Scientist: The target is a YdhG-like domain-containing protein: MPRGSRPAASTVSAMSDATTHPSDWRSELLDQLRALIVEALPEVVEEVKWRKPSNPAGVAAWSLNGLICTGETYKDKVKLTFAKGASLDDPAGLFNGSLDAKTRRAIDLHNGDTIDPDAFRNLVRAAAELN

The starting minibinder is: PSERERRERAIREVRRLIRRAKRRGAYNEDVAYVESQMREPDYVPRADLEHYIRRLEAILRAAA

Predicted starting complex, target first:
Amino acid sequence: MPRGSRPAASTVSAMSDATTHPSDWRSELLDQLRALIVEALPEVVEEVKWRKPSNPAGVAAWSLNGLICTGETYKDKVKLTFAKGASLDDPAGLFNGSLDAKTRRAIDLHNGDTIDPDAFRNLVRAAAELN
Amino acid sequence: PSERERRERAIREVRRLIRRAKRRGAYNEDVAYVESQMREPDYVPRADLEHYIRRLEAILRAAA
Repeated sequence: MPRGSRPAASTVSAMSDATTHPSDWRSELLDQLRALIVEALPEVVEEVKWRKPSNPAGVAAWSLNGLICTGETYKDKVKLTFAKGASLDDPAGLFNGSLDAKTRRAIDLHNGDTIDPDAFRNLVRAAAELN
Repeated sequence: PSERERRERAIREVRRLIRRAKRRGAYNEDVAYVESQMREPDYVPRADLEHYIRRLEAILRAAA
């Protein structure tokens, strides 16, 4: 959405400056990832964990017979962390963080990054099979 | 003490409490989460470090 460059009288602009910023790419990316997780695992349970001073919204956590992954926003990235990522095949090469961790692996996504939806859903399904 | 010094002290305390949790068999998903945050401490402001200290202390008390 335009930020002051468009003449459109969007109903959001009068109400939205602090609270309804629809162009927050991190929120949009998390929503897309959430949709893919639910598509891969229709019975997945989502909860919010770790509400903390820097992020009162907390960390999204997805579980199905145990923790599958979490999603967290940072100032310049969104991080998906797979609890058992070290035990997963990653044929599409999605993991790019925590690569030397004992059990966890992460996918860091920055503004403008995309993720192959089929590869991501396959990774999520594989993570659930380890539980 | 400077903000940097207070922050460095908090980081050391978080790491100390994680090690203690491991030694006492109190390592759980919450300790693991904090441990993962400490891989990128530049993303962790001091208020979050203080929050982690309180949570780790509670975990250790419950395990005692």

Colleague: All structures and binding outcomes here are computed, not measured.

Scientist: Does Arg55His, in the binder's third helix, improve binding?

Colleague: No, it makes predicted binding worse. Either side chain rests against target Trp50, but with histidine, binder Asp30 loses its hydrogen bond to that tryptophan. Arginine may help position Asp30. The starting design remains the parent, the best design so far, on which each candidate is built.

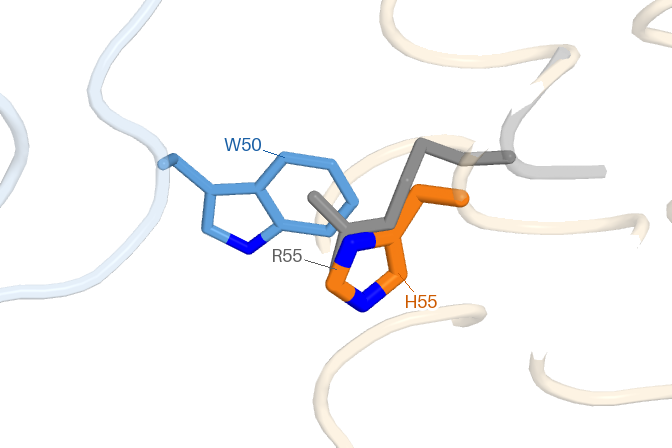
Arg55His beside target Trp50, with the old side chain gray, the new one orange and the target blue. Dashes in these pictures mark polar contacts in a single prediction; the text follows the consensus of the predictions, so the two can differ.

Scientist: Compared with the parent, does the candidate with Tyr43Phe and Ala47Thr bind better?

Colleague: No, modelled binding declines. In the binder's loop, Tyr43 lies against target Tyr74, Asp76 and Lys77 and hydrogen-bonds to Asp76. Phenylalanine makes no lasting contact, and links from binder Gln37 to target Glu72 and binder Glu40 to target Lys77 also disappear. Thr47, in helix 3, still touches target Pro53. The missing hydroxyl is a plausible cause, though the substitutions aren't separated.

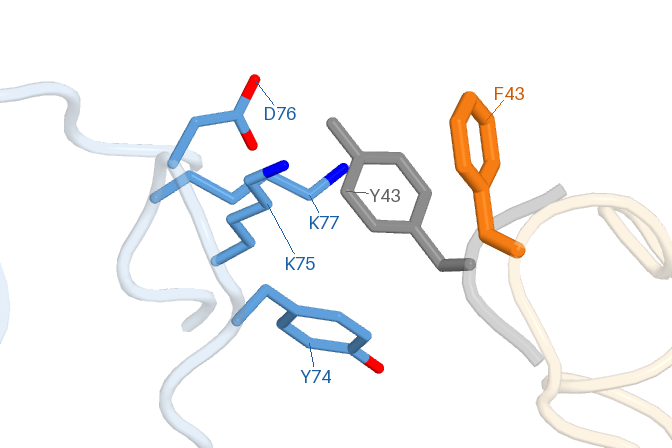
Tyr43Phe with target Tyr74, Lys75, Asp76 and Lys77.

Scientist: How would you characterise the effect of Tyr43Trp with Asp48His?

Colleague: Very unfavourable: predicted binding suffers badly. The parent's Asp48, in helix 3, sits against target Lys52 and Ser54, hydrogen-bonding to both the backbone and side chain of Ser54. Larger rings could disturb this fit and that of binder position 43, but the candidate can't be placed reliably, so its contacts are unknown.

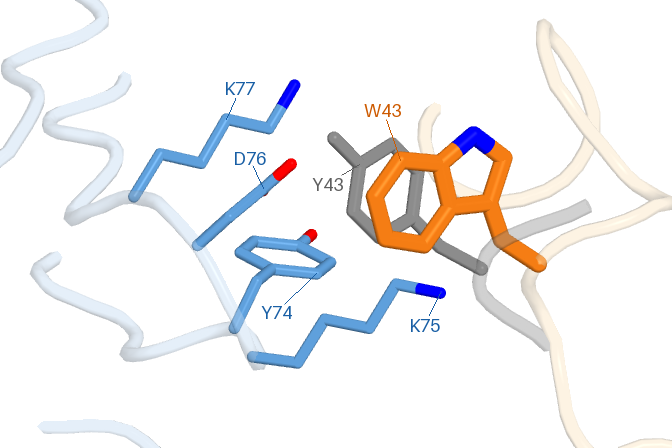
Tyr43Trp overlaid on the parent's pose, near target Tyr74, Asp76 and Lys77.

Scientist: Is the Tyr33Asp candidate a tighter or looser binder than the parent?

Colleague: Much looser, by prediction, with no dependable binding arrangement. From binder helix 2, Tyr33 presses against target Trp50 and Val59 and hydrogen-bonds to Lys52 and Glu72. Aspartate is probably too short to do both jobs, and its charge may repel Glu72.

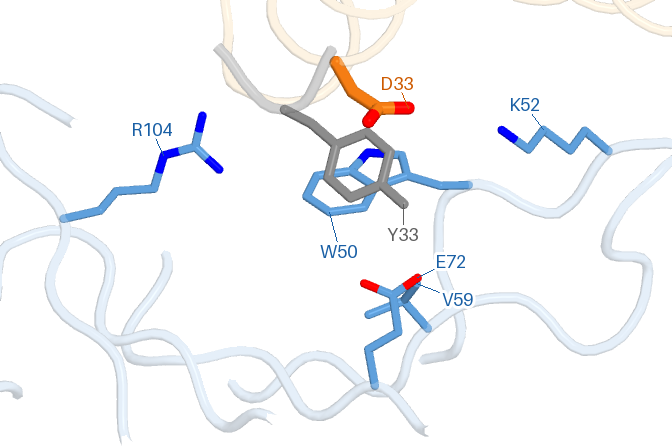
Tyr33Asp among target Trp50, Lys52, Val59 and Glu72.

Scientist: How do Tyr43Ile and Ala47Ile alter recognition of the target?

Colleague: Predicted recognition worsens sharply. Neither isoleucine keeps a stable contact, so position 43 gives up target Tyr74, Asp76 and Lys77, and position 47 gives up target Pro53. Branched hydrophobic side chains apparently suit at least one of these sites poorly.

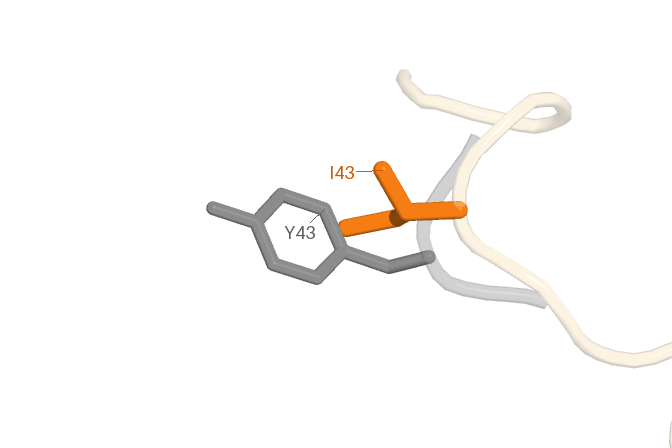
Tyr43Ile, with the parent overlaid on the candidate's pose.

Scientist: Does Tyr43Leu with Asp48Glu improve binding?

Colleague: No, computed binding is far worse, and the binder's placement is uncertain. Leucine can't reproduce tyrosine's hydrogen bond to target Asp76. Glutamate keeps the charge, but its extra carbon may misalign it with target Ser54. Either could be responsible.

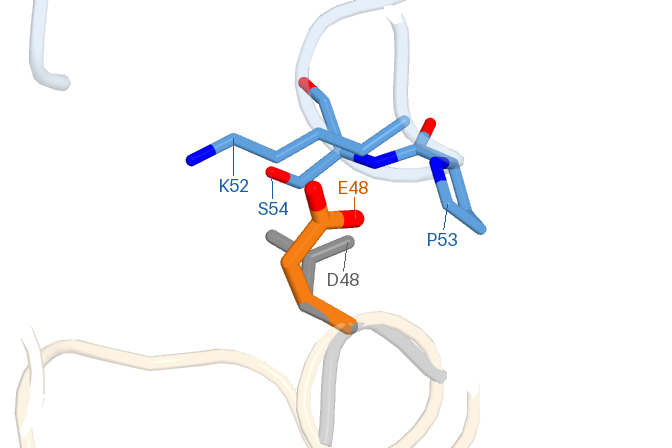
Asp48Glu overlaid on the parent's pose, beside target Lys52, Pro53 and Ser54.

Scientist: Against the parent, does the Gln37Trp version show improved binding?

Colleague: No, predicted binding declines. Gln37, in binder helix 2, hydrogen-bonds to target Lys52, Glu72 and Tyr74. Tryptophan keeps the Glu72 bond and leans on Tyr74, but drops the other bonds, while binder Tyr43 loses its bond to target Asp76. An amide, which both donates and accepts hydrogen bonds, seems better suited here.

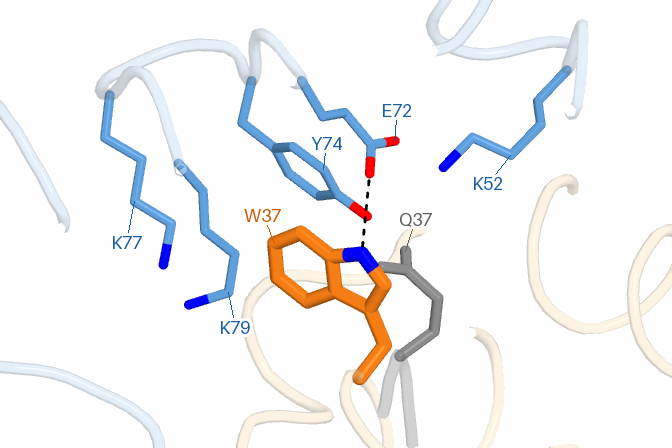
Gln37Trp with target Lys52, Glu72 and Tyr74.

Scientist: Characterise the effect of Ser36Tyr together with Asp48Tyr.

Colleague: Strongly unfavourable: modelled binding suffers, and no trustworthy pose emerges. Ser36, in binder helix 2, only grazes target Arg104, whereas Asp48 has hydrogen bonds to target Ser54 to lose. That suggests position 48 matters, although either new ring might crowd the interface.

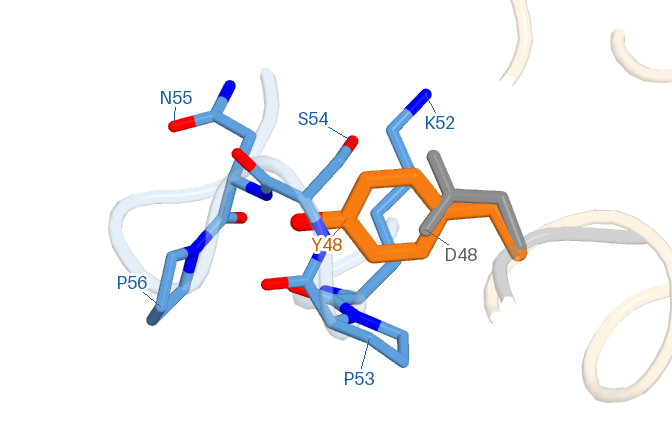
Asp48Tyr overlaid on the parent's pose, along target Lys52 through Pro56.

Scientist: Relative to the parent, is Tyr33Trp tighter or looser?

Colleague: Looser, as modelled. Tryptophan still covers target Trp50 and Val59 and touches Glu72, but the hydrogen bonds to Lys52 and Glu72 are gone. Aromatic packing appears to supply only part of what tyrosine offers.

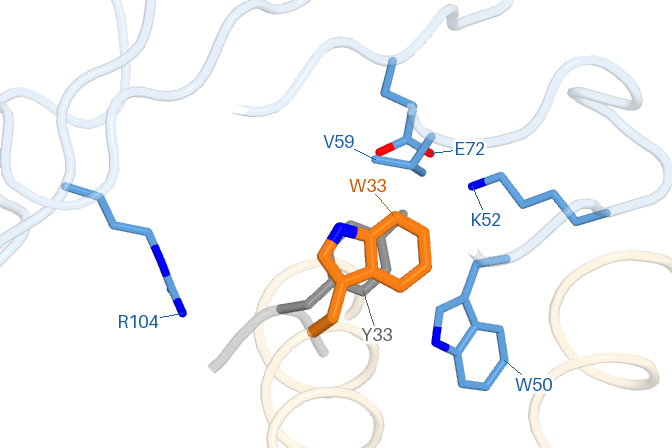
Tyr33Trp among target Trp50, Lys52, Val59 and Glu72.

Scientist: How does Val34Ala alter the way the binder recognises the target?

Colleague: Predicted recognition improves greatly. Valine, in helix 2, touches target Trp50, while alanine has no persistent target contact. Around it, binder Glu29 settles against target Lys49 and Trp50, and binder His51 gains a hydrogen bond to the backbone of target Arg51. Binder Asp30 and His51 stop packing against Trp50, and Gln37 loses its bond to target Glu72. The smaller side chain may let the helices seat better, though this exchange of contacts doesn't fully explain so large a gain. This candidate becomes the parent.

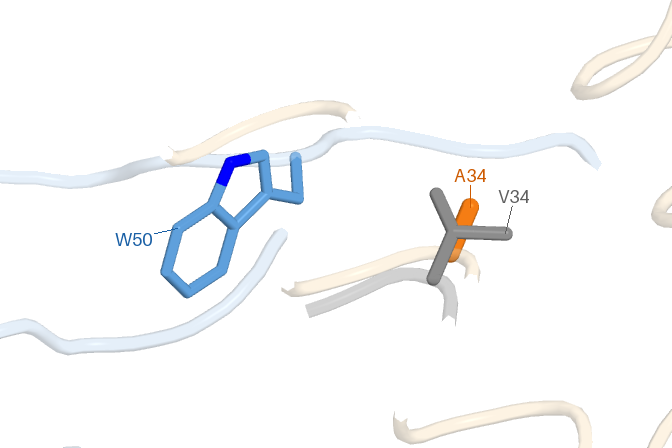
Val34Ala beside target Trp50.

Scientist: Does adding Ser36Tyr and Arg39Asn improve binding?

Colleague: No, the prediction is roughly neutral, so neither is kept. Tyr36 reaches target Lys79, Thr81, Ser98 and Arg104, hydrogen-bonding to Thr81 and Ser98. Further along helix 2, Asn39 forfeits arginine's salt bridge to target Asp100 and contact with Ala101. Binder Glu29 also leaves target Trp50. The gains and losses may cancel.

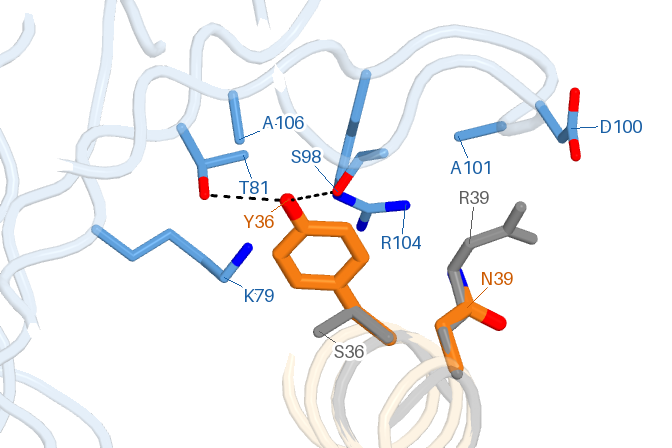
Ser36Tyr and Arg39Asn with target Lys79, Thr81, Ser98, Asp100 and Arg104.

Scientist: Compared with the parent, does Glu29Gln with Asp48Gln bind better?

Colleague: No, expected binding falls steeply, leaving no reliable structure to inspect. Both substitutions remove a negative charge: Glu29, in helix 2, forms a salt bridge with target Lys49, and Asp48 lies against target Lys52. Charge matching may matter, but their separate effects are unknown.

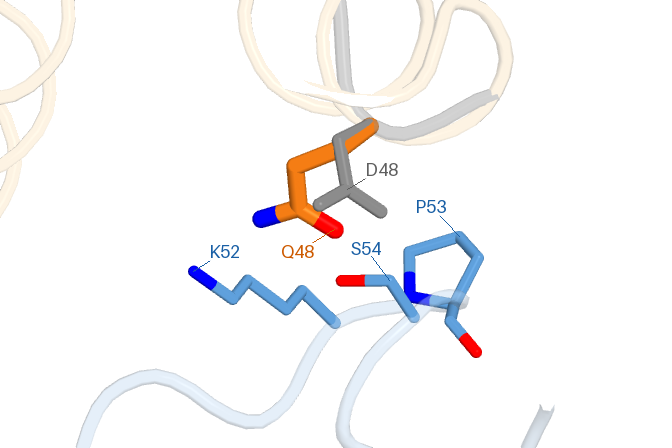
Asp48Gln overlaid on the parent's pose, beside target Lys52, Pro53 and Ser54.

Scientist: What is the effect of Tyr33Ile on binding?

Colleague: Highly unfavourable: predicted binding suffers, and the pose is unresolved. Isoleucine has neither a flat ring for target Trp50 and Val59 nor a hydroxyl for Lys52 and Glu72. Hydrophobicity alone seems insufficient.

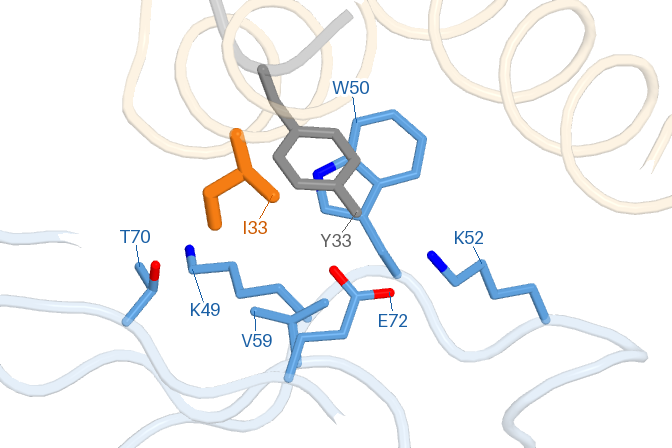
Tyr33Ile among target Trp50, Lys52, Val59 and Glu72.

Scientist: Is the candidate with Tyr33Glu and Gln37Arg tighter or looser than the parent?

Colleague: Far looser, by prediction. Glu33 touches target Trp50 and forms a salt bridge with Lys52, but sits near negative Glu72. Arg37 rests on target Tyr74, loses glutamine's hydrogen bonds and approaches positive Lys52. Binder Glu29 also stops packing against target Lys49. With opposite target charges so close together, either new charge probably meets repulsion.

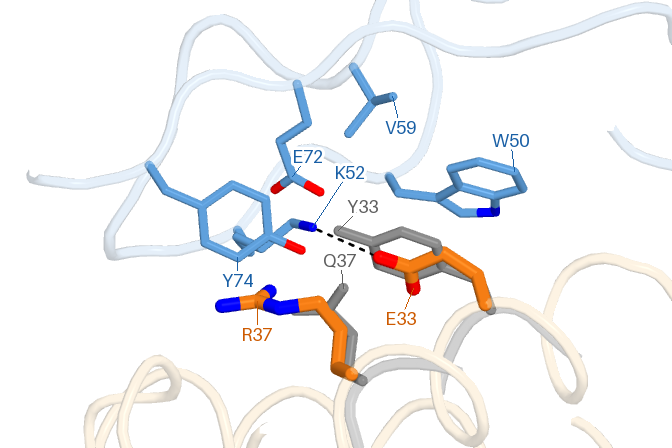
Tyr33Glu and Gln37Arg with target Trp50, Lys52, Glu72 and Tyr74.

Scientist: How do Glu35Asp and Arg39Asp alter recognition?

Colleague: Modelled recognition improves. In helix 2, Glu35 hardly reaches target Arg104, whereas Asp35 makes a salt bridge and a backbone hydrogen bond with it. Asp39 trades arginine's contacts with target Asp100 and Ala101 for another salt bridge to Arg104 and a hydrogen bond to Ser98. Binder Gln37 and Tyr52 gain hydrogen bonds to target Glu72 and Lys52 respectively, while binder Glu29 and Tyr33 lose some packing. Acids a helical turn apart plausibly cradle Arg104, though neither can be credited alone. Both pass into the new parent.

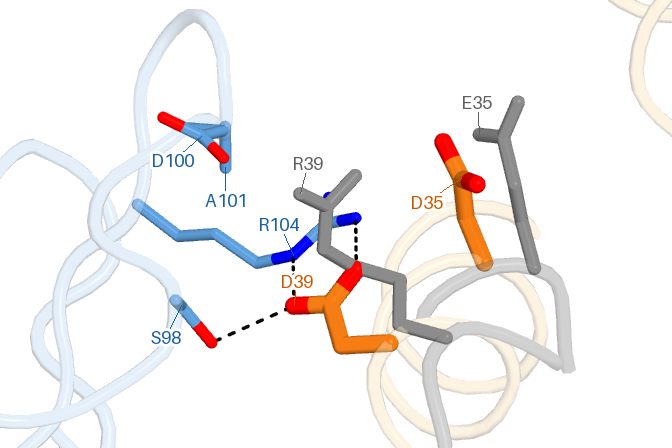
Glu35Asp and Arg39Asp with target Ser98, Asp100, Ala101 and Arg104.

Scientist: Does Tyr33Leu with Glu40Tyr improve binding?

Colleague: No, it makes predicted binding far worse, with no credible placement. Leucine lacks the ring and hydroxyl that Tyr33 uses. Replacing Glu40, in the binder's loop, removes its salt bridges to target Lys77 and Lys79. Any relief of repulsion from nearby target Asp108 apparently can't compensate.

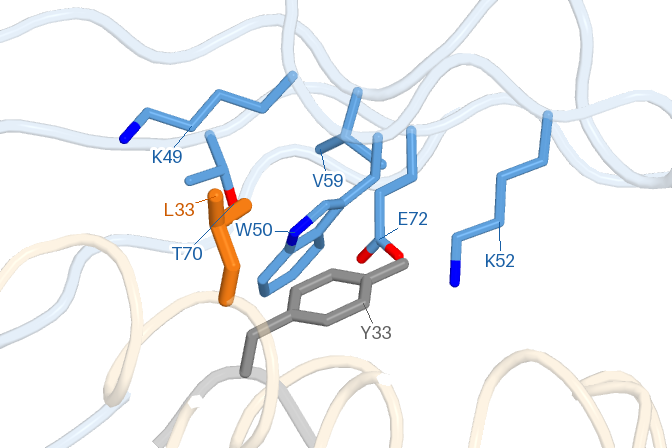
Tyr33Leu among target Trp50, Lys52, Val59 and Glu72.

Scientist: Which design is best overall?

Colleague: The one carrying Val34Ala, Glu35Asp and Arg39Asp, which has a confidently modelled interface and is predicted to bind far better than the start: PSERERRERAIREVRRLIRRAKRRGAYNEDVAYADSQMDEPDYVPRADLEHYIRRLEAILRAAA

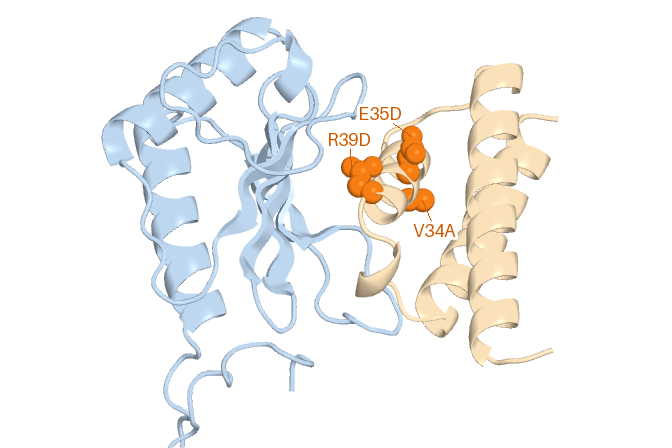
The final complex, with the target pale blue, the binder pale orange and the substituted side chains as orange spheres.

Scientist: So what does this target want from a binder?

Colleague: At the centre, the predictions favour uncharged side chains that can hydrogen-bond: tyrosine at binder position 33, covering target Trp50 and Val59 while bonding to Lys52 and Glu72, and glutamine at 37, serving that charged pair and Tyr74. Beside them, position 34 does better with small alanine than with valine.

Around that centre, they favour aspartates at 35 and 39 facing target Arg104, tyrosine at 43 for target Tyr74, Asp76 and Lys77, and aspartate at 48 for target Lys52 and Ser54. Glutamates at 29 and 40 pair with target lysines. These outer preferences are less certain, because they rest on paired substitutions.

The predictions argue against replacing binder Tyr33, even with another aromatic, putting tryptophan at 37 or histidine at 55, and introducing charges together at 33 and 37, beside the target's Lys52 and Glu72.